A methionine, the very first residue of the chain, gave this site its character. It lay on the N-terminal domain of a bacterial HPr serine kinase, among glutamates, lysines and small hydrophobic side chains on two helices and the nearby loops. The binder was an antibody Fv. Every structure and outcome here reflects a prediction model's view of the interface, and none was measured in a lab.

Target sequence: MNLKEICEVIGAKVVCGEKLLGTEIEFAFSSDLMSDVLTVQCDNLLLITGLTNLQAIRTAEMSDIPCVLFVRNKPITDEMIELAEESDIVVLQSTRSLFFVTGELYKVGLKPVY

Starting Fv: VH: QVQLQESGPGLVKPSETLSLTCTVSGFPVGKNDWHWVRQAPGKGLEWLGVIEYTEETHYNTPFTSRLTISVDTSKNQFSLKLSSVTAADTAVYYCARSYTKSFDHWGQGTLVTVSS VL: EIVLTQSPDFQSVTPKEKVTITCRASQSVVYVLHWYQQKPDQSPKLLIKHASFLHSGIPSRFSGSGSGTDFTLTINSLEAEDAATYYCQQGLVYPWTFGQGTKLEIK

A model of the two together, with the target as the first chain:
Amino acid sequence: MNLKEICEVIGAKVVCGEKLLGTEIEFAFSSDLMSDVLTVQCDNLLLITGLTNLQAIRTAEMSDIPCVLFVRNKPITDEMIELAEESDIVVLQSTRSLFFVTGELYKVGLKPVY
Amino acid sequence: QVQLQESGPGLVKPSETLSLTCTVSGFPVGKNDWHWVRQAPGKGLEWLGVIEYTEETHYNTPFTSRLTISVDTSKNQFSLKLSSVTAADTAVYYCARSYTKSFDHWGQGTLVTVSS
Amino acid sequence: EIVLTQSPDFQSVTPKEKVTITCRASQSVVYVLHWYQQKPDQSPKLLIKHASFLHSGIPSRFSGSGSGTDFTLTINSLEAEDAATYYCQQGLVYPWTFGQGTKLEIK
């Protein structure tokens, strides 16, 4: 399932990286703890988090994560967008909770890392 | 890019074990979910089972005692064994990959006839 | 086990017409319902995934809709090459199941 289709499933907004929405995603990881995210080694990963700050984007860059989905409609700063664009990271935003987004994407077949 | 090819005997005697191999190219077998689906002549599609990327298996209810699906990562293959076959097991057998719970790649199919 | 019942079993249609095929599930599959096309002596081919998402390389005259238990495959402006058998498949619950198939013939 690519990122465009993922957005349609959960009703997410594309904040940046529109040209990369054809990217295929196979795995998802949901966490607000970036130290756990750094331990994950997985290709085609979607990071789902309520931690809406620059650290989350930096963590995605360090772990070669192609997309970060921020939940609970928290504001995404220009600095976060600039870093994400520079690193070719797609940023998605949802008004829904972490559990809702994770559950819907699990039902469509995104795989857990563990 | 991803290609699947079934291979194995086209004729199997009743009561023996049907054994098929699916050779996968373009994708690592250990990172994906692999299925067997069959189609009796003139009939619809029947899901047989899956081996998931974790190597966990799930089999359709009529086959739980007779069916084994396994992987061989060194050859990039997965296989089917169906024991105690009868004429009712005559079908075209497909291997397939699932991605997000749909079958996006299929082998060409191989006819297996169960006959004395 | 989730039973998928397709309607109709068979339909003979004229080129350029709109065709609608339905799939009804015995219990909700939410939207984990997919459509396949199979031509004689060929493997099935994925058309529509998750009720409504067109698979890559599939012509836009194919579309899907529905959720829960009632799903529809639509072919707008039917072409001669669309003569085939069509199957729905649910992937929500093991065992995964297929509909019985709908055969389309072109007049």

H: and L: mark the binder's heavy and light chains, numbered sequentially, and residues without a prefix are the target's. Each mutant was made from, and compared with, the incumbent, the best design up to that point.

The first mutant examined L:F53Y, which added a hydroxyl to a CDR-L2 ring. The starting design had no reliable placement on the target, so the phenylalanine had no assignable contacts. Predicted binding was diminished. The mutant could not be placed reliably either, which left the loss unexplained.

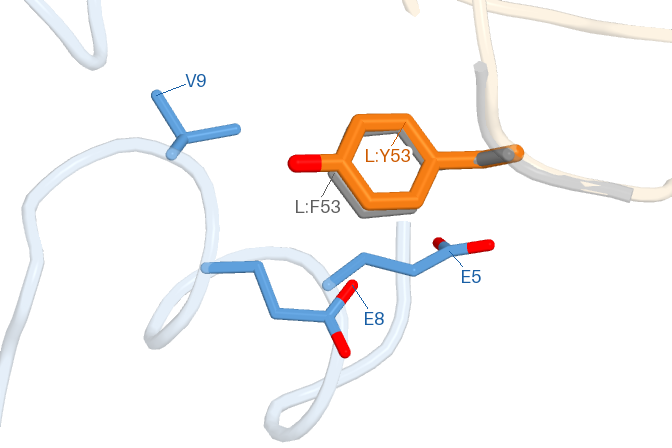
L:F53Y near target E5, E8 and V9, with the old side chain gray, the new one orange and target residues blue. Only one of the repeated predictions is pictured each time, with dashes for its possible hydrogen bonds; the description keeps to bonds found in a majority of the models.

H:D33Q exchanged a CDR-H1 aspartate, whose partners were likewise unknown, for a longer, neutral amide. Modelled engagement of the target waned. The docking stayed uncertain, so a need for negative charge here was only a possibility.

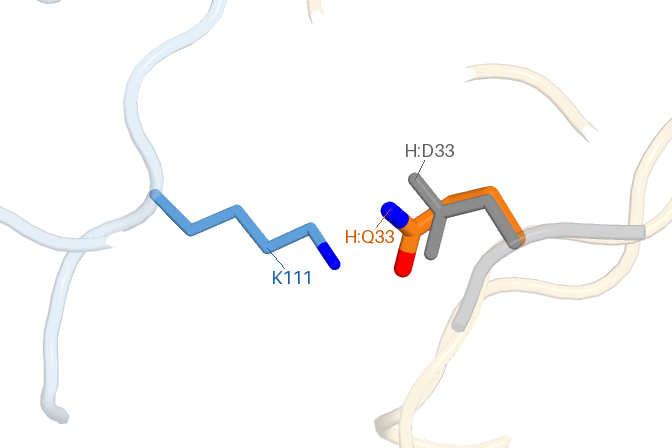
H:D33Q beside target K111.

L:F53W put a larger ring in place of the CDR-L2 phenylalanine, still without defined contacts. Computationally, this mutant bound unfavorably compared with the incumbent. No dependable geometry emerged to show why.

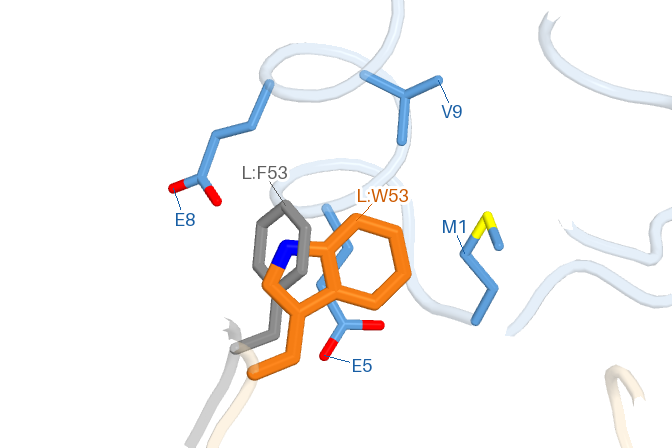
L:F53W with target M1, E5, E8 and V9.

H:T100V swapped a hydroxyl for a methyl on a CDR-H3 threonine that had no assignable partners. Predicted affinity climbed, and the mutant became the incumbent. The Fv now took up a defined position, with H:V100 against M1. Threonine and valine are nearly the same shape, so the gain probably came from offering the methionine a nonpolar surface, with no hydroxyl to strip of water.

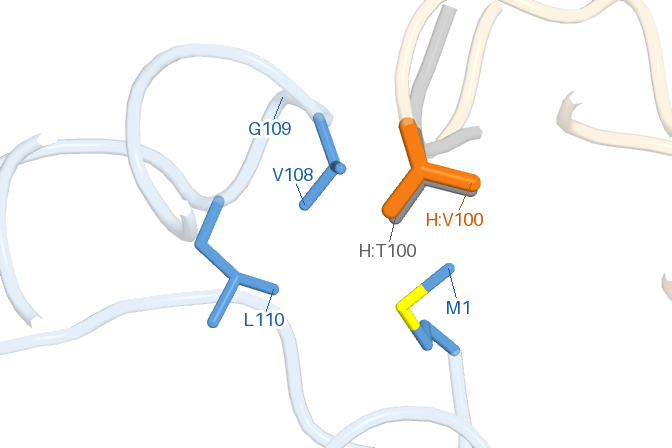
H:T100V among target M1, V108, G109 and L110.

Next came H:K31W in CDR-H1, where the lysine only grazed F27 and K111. Predicted binding was diminished by the replacement. The tryptophan lay against F27, and its backbone hydrogen-bonded to K111. These closer contacts did not explain the loss, a reminder that a fuller interface need not be a better one.

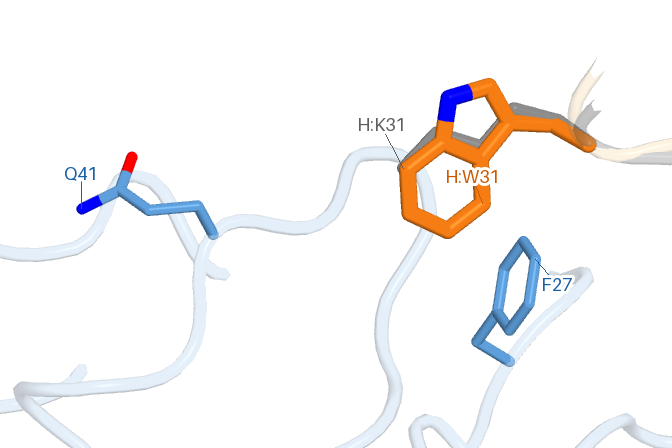
H:K31W near target F27 and Q41.

L:F53Y was then made in the H:V100 background, where the phenylalanine rested on M1, E5, E8 and V9. Modelled engagement waned sharply, and the Fv lost its defined position. The ring had probably covered the valine and the aliphatic stems of the glutamates, a setting that may have left a hydroxyl without room or a partner.

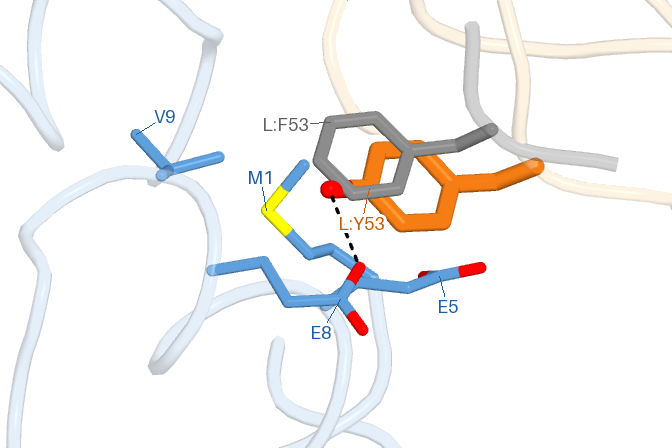
L:F53Y beside target M1, E5, E8 and V9.

L:V30H replaced a CDR-L1 valine that just brushed K107. Computationally, the mutant bound better than the incumbent and took its place. The histidine packed against K107, and L:L92 in CDR-L3 gained contact with the same lysine. The imidazole's longer reach and flat face plausibly gave the lysine's methylene chain more to lie on.

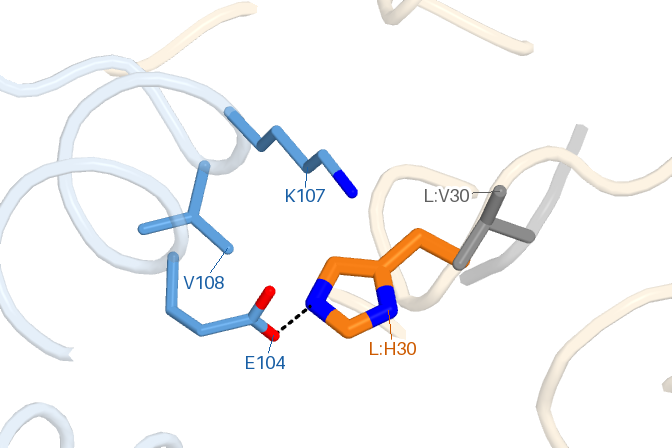
L:V30H with target E104, K107 and V108.

One mutant combined H:V100N, L:V32D and L:H50A. In the incumbent, H:V100 touched M1, L:V32 touched V108, and L:H50 contacted both while hydrogen-bonding to the V108 backbone. Predicted affinity fell steeply, and no credible complex remained. Two nonpolar side chains had turned polar and a hydrogen-bonding ring had gone, which likely undid the packing around M1 and V108, though no single replacement could be blamed.

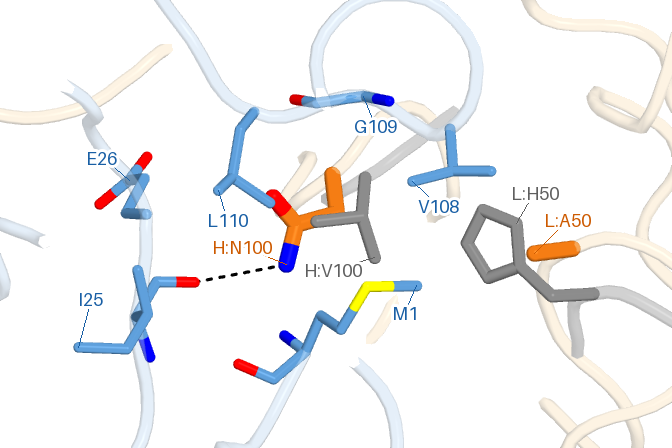
H:V100N and L:H50A with target M1, I25, E26, V108, G109 and L110.

L:F53L put a branched aliphatic side chain where the ring now lay across E5, E8 and V9. Binding was predicted to diminish. Leucine kept the glutamates but missed V9, and L:L92 lost its contact with K107. Hydrophobicity alone was apparently insufficient without the span of the phenyl ring.

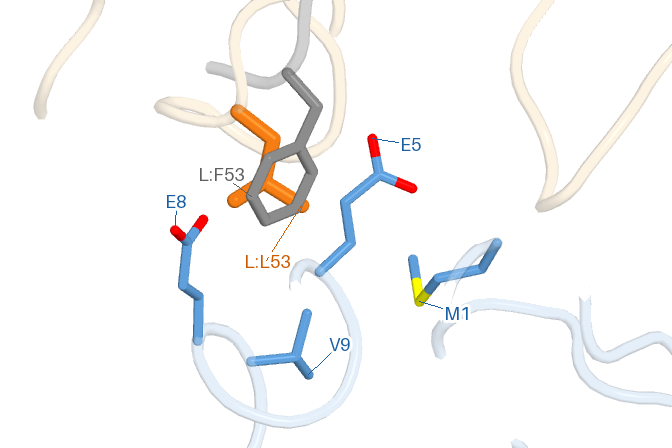
L:F53L near target M1, E5, E8 and V9.

H:Y99F, H:K101R and L:L92Y arrived together. H:Y99 had hydrogen-bonded to E24 and the backbones of M1 and I25 while resting on E26; H:K101 had lain against V108 and G109, and L:L92 against K107. Modelled engagement intensified, and all three were carried forward. H:F99 packed against E24 and E26, H:R101 met G109, and L:Y92 only skimmed K107, while H:Y53 lost a hydrogen bond to the P112 backbone. These contacts offered no clear reason for the gain, and this mutant alone could not apportion the credit.

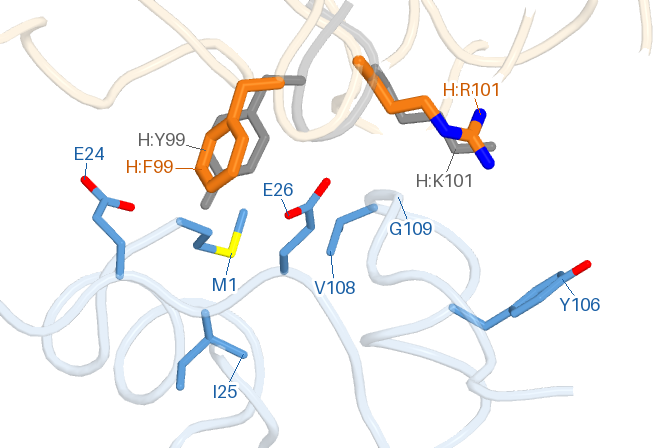
H:Y99F and H:K101R with target M1, E24, I25, E26, Y106, V108 and G109.

H:F99Y returned the hydroxyl to the ring lying on E24 and E26. Computationally, the mutant bound comparably to the incumbent, which was retained. The tyrosine hydrogen-bonded to E24 and the M1 backbone and still covered E26. Those bonds perhaps only repaid the cost of taking polar groups out of water, leaving the shared ring to do the work.

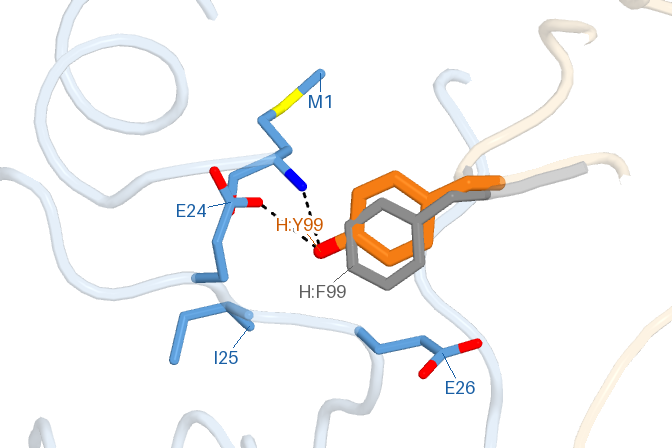
H:F99Y beside target M1, E24, I25 and E26.

H:R101N shortened and neutralized the CDR-H3 arginine that lay against G109. Predicted affinity dropped a long way, and the complex became ill defined. Both lysine and arginine had supported a defined interface, suggesting that length, positive charge or both mattered here.

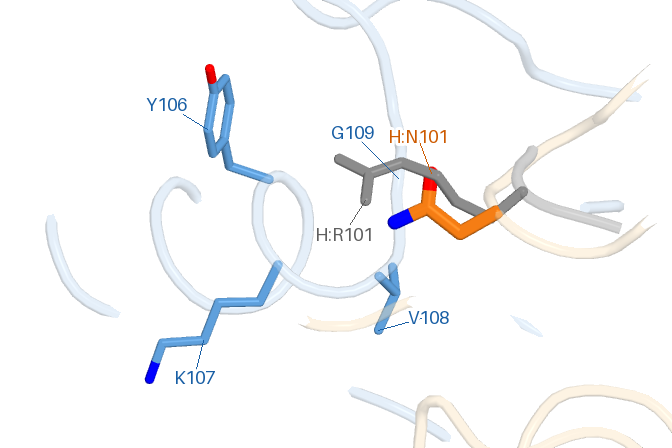
H:R101N near target Y106, K107, V108 and G109.

H:S98E introduced a carboxylate at a CDR-H3 serine with no consistent target contact. Predicted binding was greatly diminished, and the Fv could no longer be placed with confidence. Direct contacts did not account for this; the larger, charged side chain may have disturbed the loop or its neighbors.

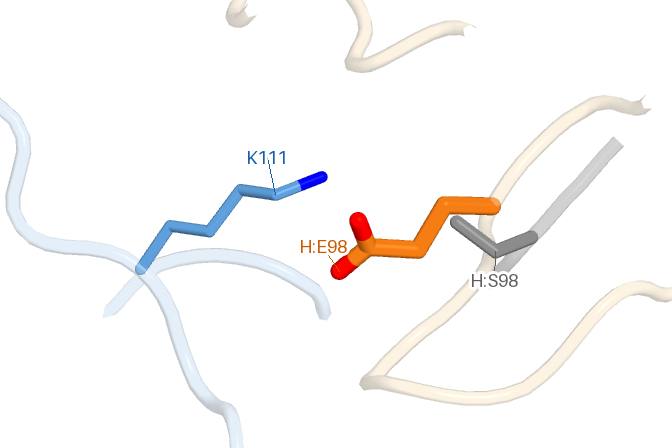
H:S98E with target K111.

Another mutant joined H:R101L, L:V32M and L:K49H. H:R101 had touched G109, L:V32 had touched V108, and the framework residue L:K49 had formed a salt bridge with E5. Modelled engagement waned drastically, leaving no trustworthy arrangement to inspect. Loss of the salt bridge, loss of the arginine and crowding at V108 were all plausible causes, but they could not be separated.

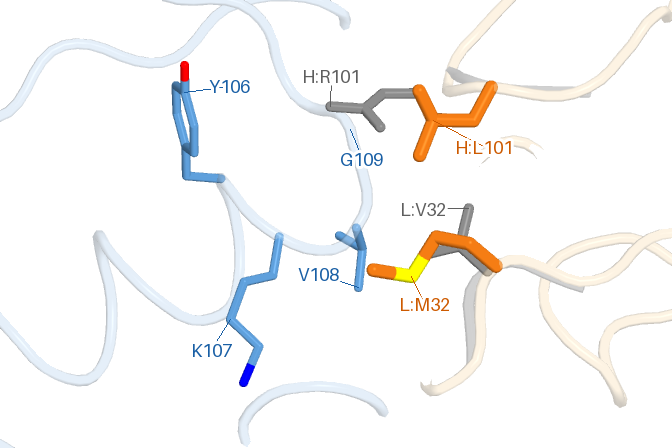
H:R101L and L:V32M near target Y106, K107, V108 and G109.

L:Y92L restored leucine where the CDR-L3 tyrosine made only glancing contact with K107. Computationally, the mutant bound far less favorably than the incumbent. Leucine also just grazed K107, while H:Y53 regained its hydrogen bond to the P112 backbone and H:R101 bonded to the backbones of Y106 and K107. The reversion showed that L:Y92 mattered in this background, for reasons the contacts did not reveal.

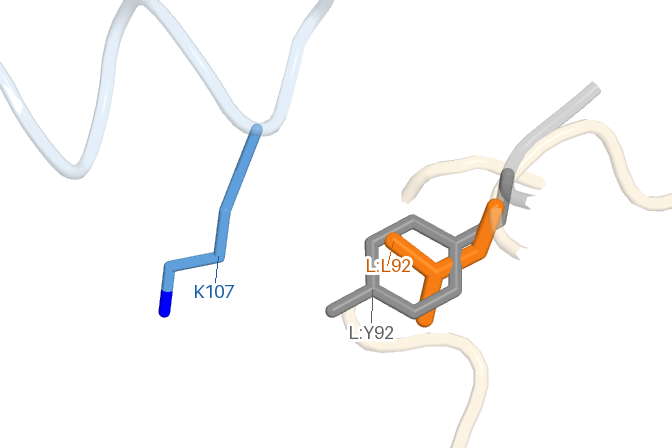
L:Y92L beside target K107.

L:F53R placed a positive charge where the phenyl ring covered E5, E8 and V9. Predicted affinity plunged, and no reliable docking survived. Two glutamates might seem to invite an arginine, but the result, alongside those for tyrosine, tryptophan and leucine, suggested that this helix face preferred a flat, nonpolar ring of just phenylalanine's size.

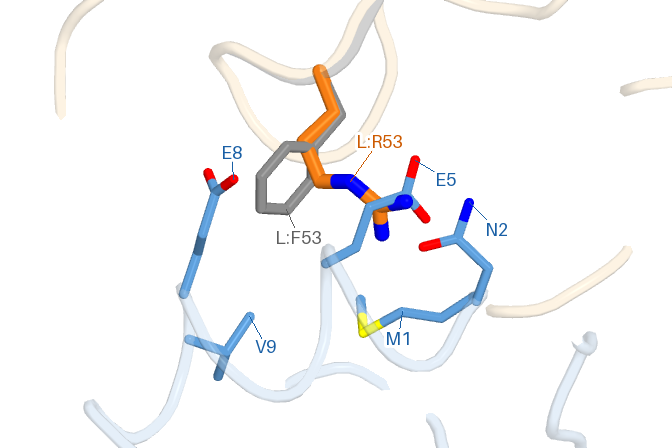
L:F53R, laid onto the earlier design's pose, with target M1, N2, E5, E8 and V9.

L:Y31L exchanged a CDR-L1 tyrosine that had no persistent target contact for a smaller aliphatic residue. Predicted binding was enhanced, and the mutant became the incumbent. Leucine made no steady contact either, so any explanation had to be indirect, perhaps a better seating of its neighbors L:H30 and L:V32.

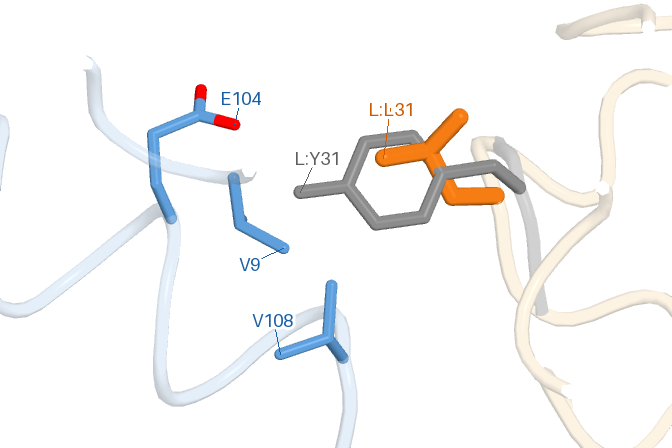
L:Y31L with target V9, E104 and V108.

That mutant was the best of the series, with a confidently modelled interface and predicted binding far better than the start's. It carried H:Y99F, H:T100V, H:K101R, L:V30H, L:Y31L and L:L92Y.

Final Fv: VH: QVQLQESGPGLVKPSETLSLTCTVSGFPVGKNDWHWVRQAPGKGLEWLGVIEYTEETHYNTPFTSRLTISVDTSKNQFSLKLSSVTAADTAVYYCARSFVRSFDHWGQGTLVTVSS VL: EIVLTQSPDFQSVTPKEKVTITCRASQSVHLVLHWYQQKPDQSPKLLIKHASFLHSGIPSRFSGSGSGTDFTLTINSLEAEDAATYYCQQGYVYPWTFGQGTKLEIK

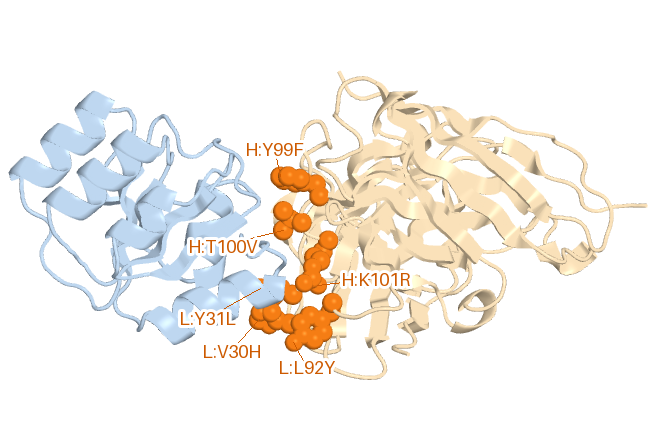
The whole final complex, with the target pale blue, the binder pale orange and side chains that differ from the start as orange spheres.

What the predictions favored against this target was close, largely nonpolar packing around M1 and V108. That meant a small hydrophobic residue, H:V100, against M1, G109 and L110, and a ring, L:H50, that touched M1 and V108 while hydrogen-bonding to the V108 backbone. Alongside them, L:F53 spanned E5, E8 and V9 and outperformed every alternative tried.

Around that center, the favored design laid rings against long, charged side chains: L:H30 on K107, H:Y53 on K111 and F27, and H:F99 on E24 and E26, where tyrosine served about equally. Salt bridges joined H:D33 to K111 and L:K49 to E5, although L:K49 was never changed alone. A long basic residue suited the position of H:R101 beside G109. L:Y92 and L:L31 were preferred despite little or no direct contact.

The predictions argued against replacing L:F53, neutralizing H:D33, shortening H:R101 to a neutral residue, and putting glutamate at H:S98 or tryptophan at H:K31. They also disfavored a polar residue in place of H:V100. Extra hydrogen bonds were a poor guide, since the mutants that added them on the way to H:W31, H:Y99 and L:L92 were predicted to bind no better, and sometimes far worse.